Q: The target is a TIGR00268 family protein from the PVC group: MNMKNKINALNAYIKSCGKVMVAYSGGIDSSFMLKLCVEAVGRKNVLAVTGASETFTDVELSGAKKFAKSVGVGHVIVTTREIDNPDFRSNPPLRCYHCKKEFYTKLAEVAKKCGFKYIFDGSNKDDTSDYRPGRRAAQEIGIISPLIKFGIDKAELRRLAKKMGIRIWDKPSNPCLASRVPYGEEITEEKLGMIYKAETFIRSRGFKNIRVRHHGKLARIEVPENEIIKLLKEPLRSKIIKELNKIGFAWVSVDMKGYRTGSLNEILGLKKAKG

The starting minibinder is: MSRLMFTRARLIPLDDGDSIVELTADNGRVYRMRLRKSRSYILLRIRYGGEDQYVLYDAEDGTVTISDSRRRLRRDDDDTIYYNLDNEPDEFFN

Predicted structure:
């Protein structure tokens, strides 16, 4: 009764909206939301809008385009200029708020002009933590989060997405490239370019979950713990060093703790679950 | 401000291998442009209110990218189609 009733209520709500714009990032959450909307109101009544900038990778954008095409929805990409904003460029702890505020403000203006009364995002129940500055921007602009409204958490979302045939096997949940720059250090096109090139090279060697943290002349590589040994084997190790030196890093390191899929969600979920 | 938003794009193949690209704007108009079979995109520069807006239609994935700056779009050559809405705007370009 609880789960079936939540899904029925969610679908009825979306259908009652009639025509919706979806803030679409290409992640599993927003992809699930997008497909729900298409099924509820038809693809002609849904517009997917993705914000793209120097902090959004080509891999993420390509994945977003493929999925939007597969569900047959109109897909508009708007470029954003957050790197030109000093409040973003200085890289404060609230950097994501400024980035999202710019994007959502543009969406709200477009929605009003084009007659969209409803702008949805893919935020789920687990995203209600106070450490989500981007959600604050969404709330201030009036973005609606139907998954939160009807109490759908990440685990439920994932199970439902699988039943709907949403493939997310090769899509990492990956924060923007700005997250590879330490807070308080300026975000520049040069730094983002160095990060992008380094991650692209290592990804091309079969590392799907890869982050290169920019510490000036030091690159700190994060891959899943069980893939660290693979990085250290020759000839790959020497090739990575050579390529990252060419990019501009003087020192190349591997984070011994590694990257774990869902580690940030685990931390947030533990804090949220324990209250 | 008075910038156009494009909410729909359609690619209509022609018998000679070219295509017609239809971009539906929020003003209700449909802008039609010919896409040569040798090309995979259309890049528009739209002047309105003294400001430029760049619109990229990508025929390979069907997306429309809207930007204030050409630098943030792929920029291959001088095939940019100019559309000036400030002075007696034309409805259609090739």

A: All structures and binding effects here are computed, not measured, and reflect how a structure prediction model judges the interface.

Q: Binder D26 rests against target K113 and C114, salt-bridging the lysine, while L73 makes no stable contact. Would you expect D26E with L73V to destabilise the complex?

A: No, stability likely stays the same, so the parent sequence is kept. E26 touches the same residues without the salt bridge, suggesting that bridge is dispensable.

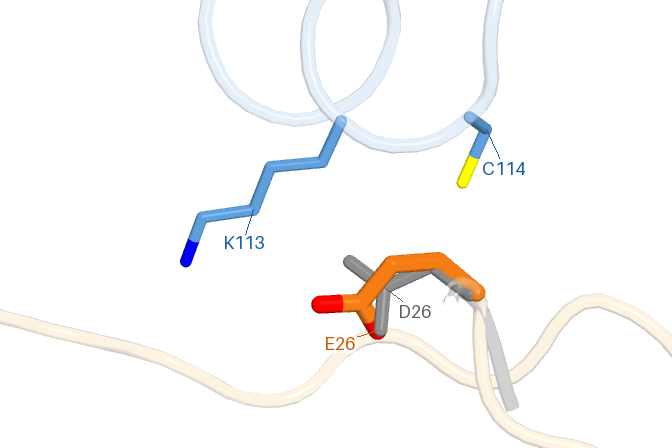
D26E beside target K113 and C114, with the old side chain gray, the new one orange and target residues blue. In every panel, a dashed line is a polar contact in that particular model; the text goes by what most predictions agree on, which may be fewer bonds.

Q: Binder S2 grazes target K113, the partner of D26. Does S2R with D26P improve binding?

A: No, predicted binding worsens, and the mutant has no reliable placement. Proline may distort its loop, but S2R could also be responsible.

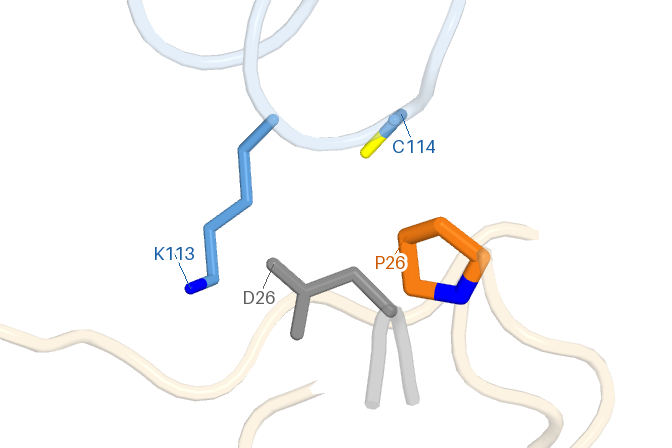
D26P with target K113 and C114.

Q: Binder S67 hydrogen-bonds to target T79, and R71 brushes target E189. Is the S67T, R71N mutant at least as good as the parent sequence?

A: Yes, it is predicted to match it, without replacing it. T67 keeps the bond, plausibly through its own hydroxyl, and N71 has no lasting contact.

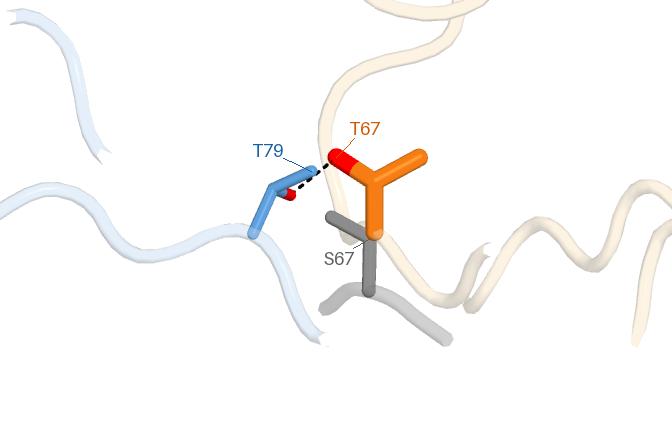
S67T with target T79.

Q: Next to S67, binder D68 salt-bridges target R81. Any binding benefit from S67A with D68A?

A: No predicted benefit, no harm. A67 rests on target T79 and A68 skims it. Both polar interactions disappear, so they seem to contribute little here.

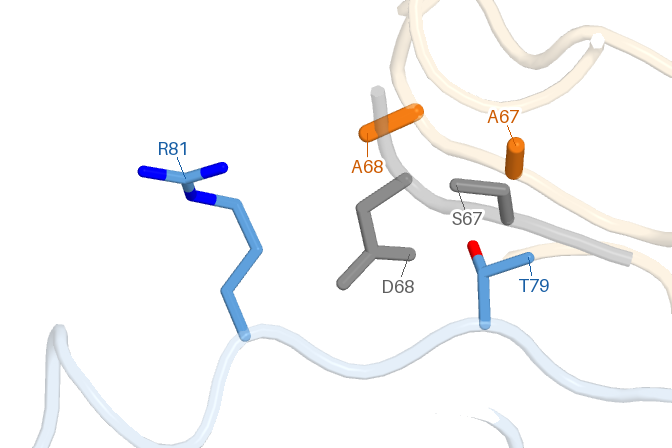
S67A and D68A with target T79 and R81.

Q: How would you rate S67N with R71V, at the positions touching target T79 and, faintly, E189?

A: Very harmful, most likely. No dependable binding arrangement emerges, so contacts cannot show which substitution is responsible.

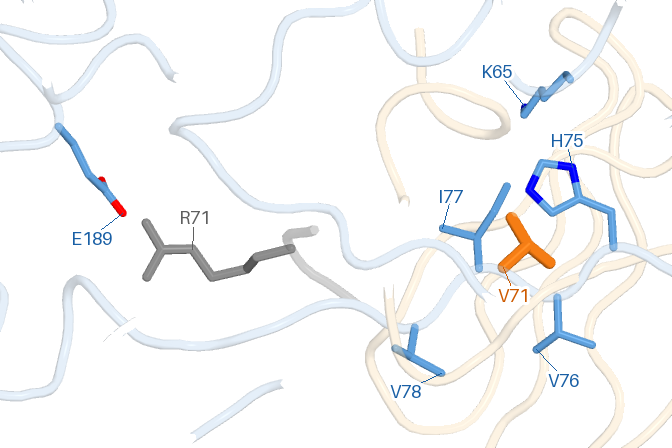
R71V laid onto the parent's pose, with target K65, H75, V76, I77, V78 and E189.

Q: Binder E60 makes a backbone hydrogen bond to target K69, and D26 pairs with target K113. Would you expect D26E with E60D to destabilise the complex?

A: No, it is likely stabilised, and this becomes the parent sequence. D60 keeps the backbone bond, while E26 bridges target K106 and K113 and touches V110. Glutamate's longer reach may help, but D26E gives no gain alongside L73V, so it cannot take sole credit.

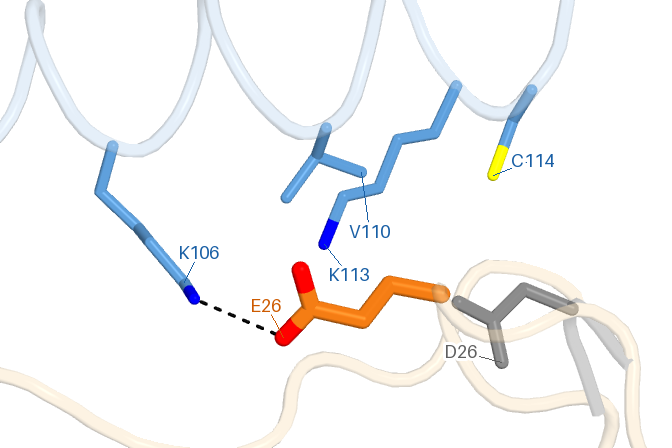
D26E with target K106, V110, K113 and C114.

Q: Binder R3 hydrogen-bonds to target T79 and K106, and T63 lies against target K65, H75 and I77. Does R3F with T63S improve binding?

A: Yes, in the prediction, and both carry forward. F3 keeps the backbone bond to target K106 and nestles against V78 and K106, while S63 only skims its neighbours. The ring plausibly suits valine and lysine's nonpolar stem, though neither substitution is isolated.

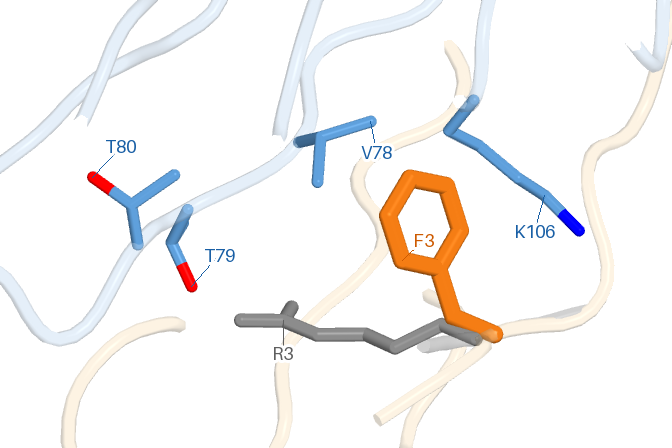
R3F with target V78, T79, T80 and K106.

Q: Binder D60 bonds to target K69, and T65 sits against target I77. Does D60L with T65R at least equal the parent sequence?

A: No, it is predicted to fall far short. Both contacts persist, though binder S67 loses its bond to target T79. That hardly explains the drop; a more positive charge near the target's lysines might.

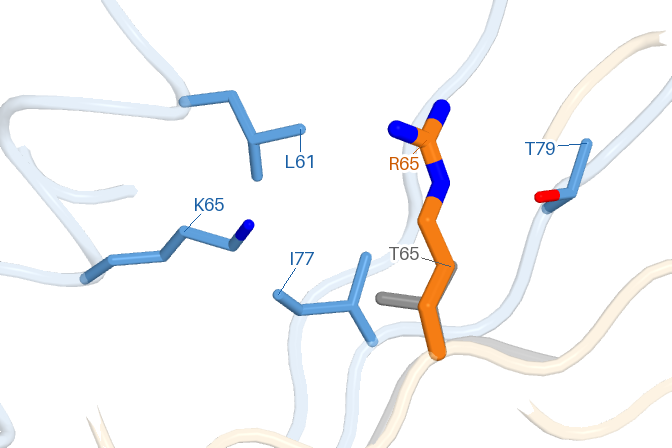
T65R with target L61, K65, I77 and T79.

Q: Binder S67 bonds to target T79, and R72 to the backbone of target T80. Any benefit from S67L with R72S?

A: None, the pair is a predicted liability. The binder docks differently, with L67 on target I77 and S72 bonding to target T79. Leucine may be too bulky for the original arrangement.

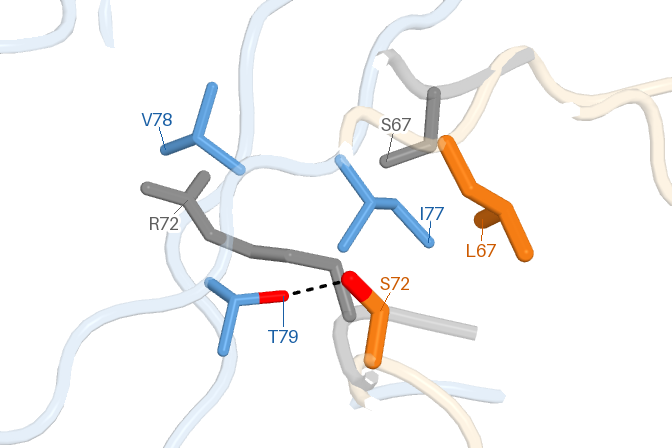
R72S and S67L with target I77, V78 and T79, the old binder laid onto the new pose.

Q: Binder F3 covers target V78 and K106, and D60 bonds to target K69. How do F3E and D60E rate together?

A: Harmful, most likely. E60 keeps the backbone bond and E3 salt-bridges target K106, but binder M5 loses target V76 and V78. A charge pair seems a poor exchange for nonpolar packing, although reverting position 60 may also matter.

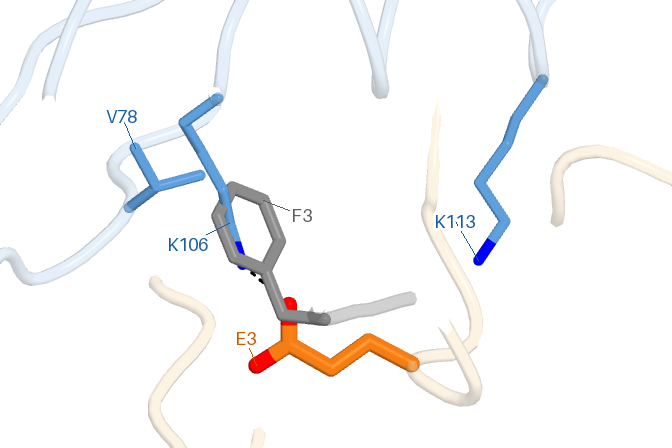
F3E with target V78, K106 and K113.

Q: In the binder's first strand, T7 touches target L47 and C114, while A9 has no consistent partner. Would you expect T7Y with A9Q to destabilise the complex?

A: No, it is likely stabilised, giving a new parent sequence. Y7 lies against target C114 and F116, and Q9 hydrogen-bonds to the backbone of target H75. Aromatic packing, the added bond or both could be responsible.

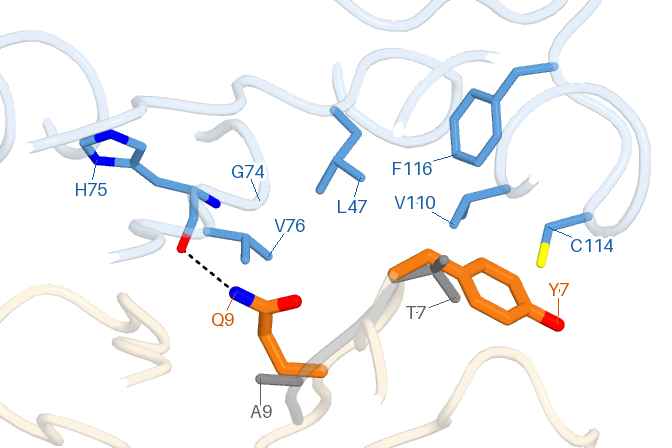
T7Y and A9Q with target L47, G74, H75, V76, V110, C114 and F116.

Q: Binder M5 sits among target V49, V76 and V110, and T65 against target I77. Does M5W with T65N improve binding?

A: No, predicted binding is much worse. W5 reaches target V49, V78, F103, K106, L107 and V110, and N65 adds a bond to target T79. However, binder M1 loses its contacts and F3 its backbone bond, so tryptophan may crowd its neighbours. T65N could also contribute.

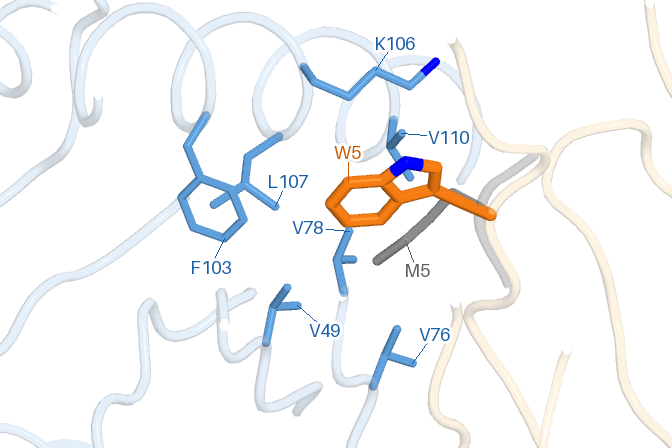
M5W with target V49, V76, V78, F103, K106, L107 and V110.

Q: Binder V64 pairs backbone to backbone with target H75 and I77, and R72 bonds to target A52 and T80. Does V64Y with R72P hold up against the parent sequence?

A: No, it likely falls far short. The binder shifts, with P72 against target A52, I77 and T79, and Y64 merely grazing target H75. Lost strand pairing is a plausible cause.

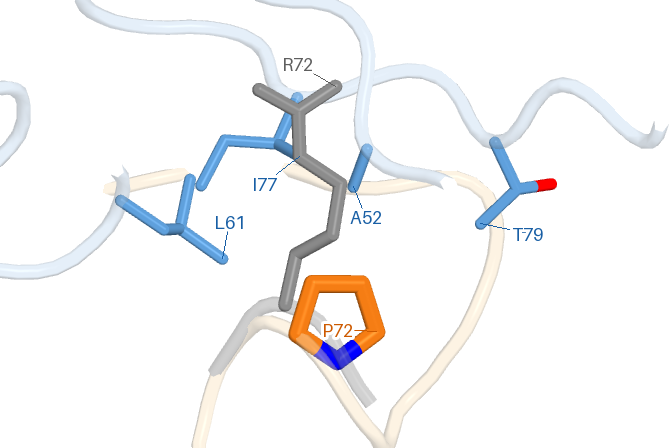
R72P with target A52, L61, I77 and T79, the old binder laid onto the new pose.

Q: Binder F6 lightly touches target L47 and V76, and D68 salt-bridges target R81. Any benefit from F6N with D68A?

A: None, this is a large predicted liability, with no trustworthy placement. D68A is tolerated alongside S67A in the starting sequence, so suspicion falls on F6N, which may remove hydrophobic support from the binder's own fold.

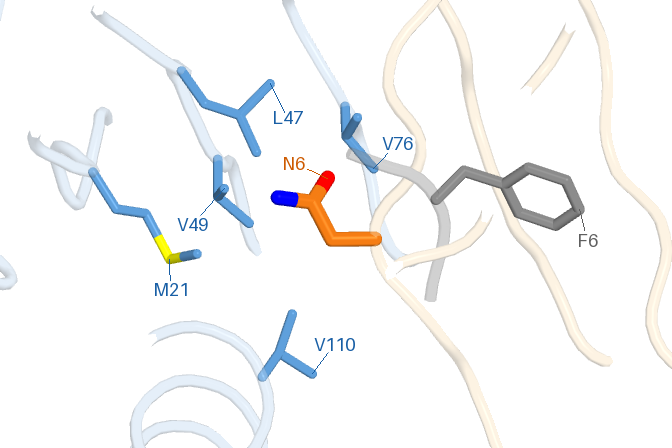
F6N laid onto the parent's pose, with target M21, L47, V49, V76 and V110.

Q: Which design is best overall?

A: The one carrying R3F, T7Y, A9Q, D26E, E60D and T63S, predicted to bind far better than the start: MSFLMFYRQRLIPLDDGDSIVELTAENGRVYRMRLRKSRSYILLRIRYGGEDQYVLYDADDGSVTISDSRRRLRRDDDDTIYYNLDNEPDEFFN

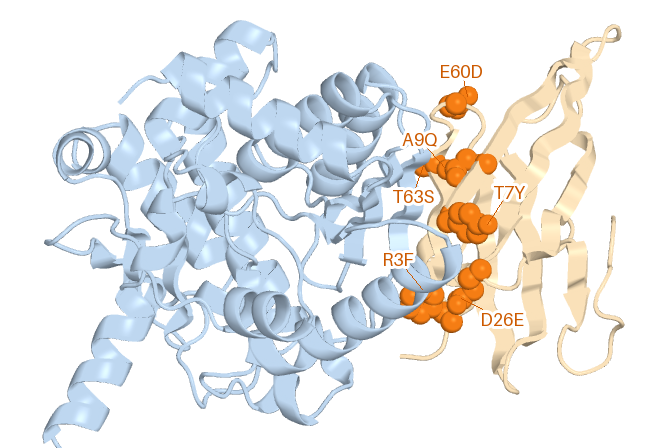
The final complex, with the target pale blue, the binder pale orange and changed side chains as orange spheres.

Q: What does this target want from a binder?

A: The predictions favor a binder strand whose V64 and I66 pair with the target backbone at H75, I77 and T79. Around it they favor nonpolar packing: F3 on target V78 and K106, M5 among the target's valines, and Y7 on target C114 and F116. Polar support comes from Q9 reaching the target backbone and E26 bridging target K106 and K113. Binder position 67 tolerates small side chains: serine, threonine or alanine.

They disfavor mutants with glutamate at binder position 3, tryptophan at 5, asparagine at 6, proline at 26, leucine at 60, tyrosine at 64, larger residues at 65 or 67, or loss of R72. Each of these comes paired with another substitution, so individual blame remains an inference.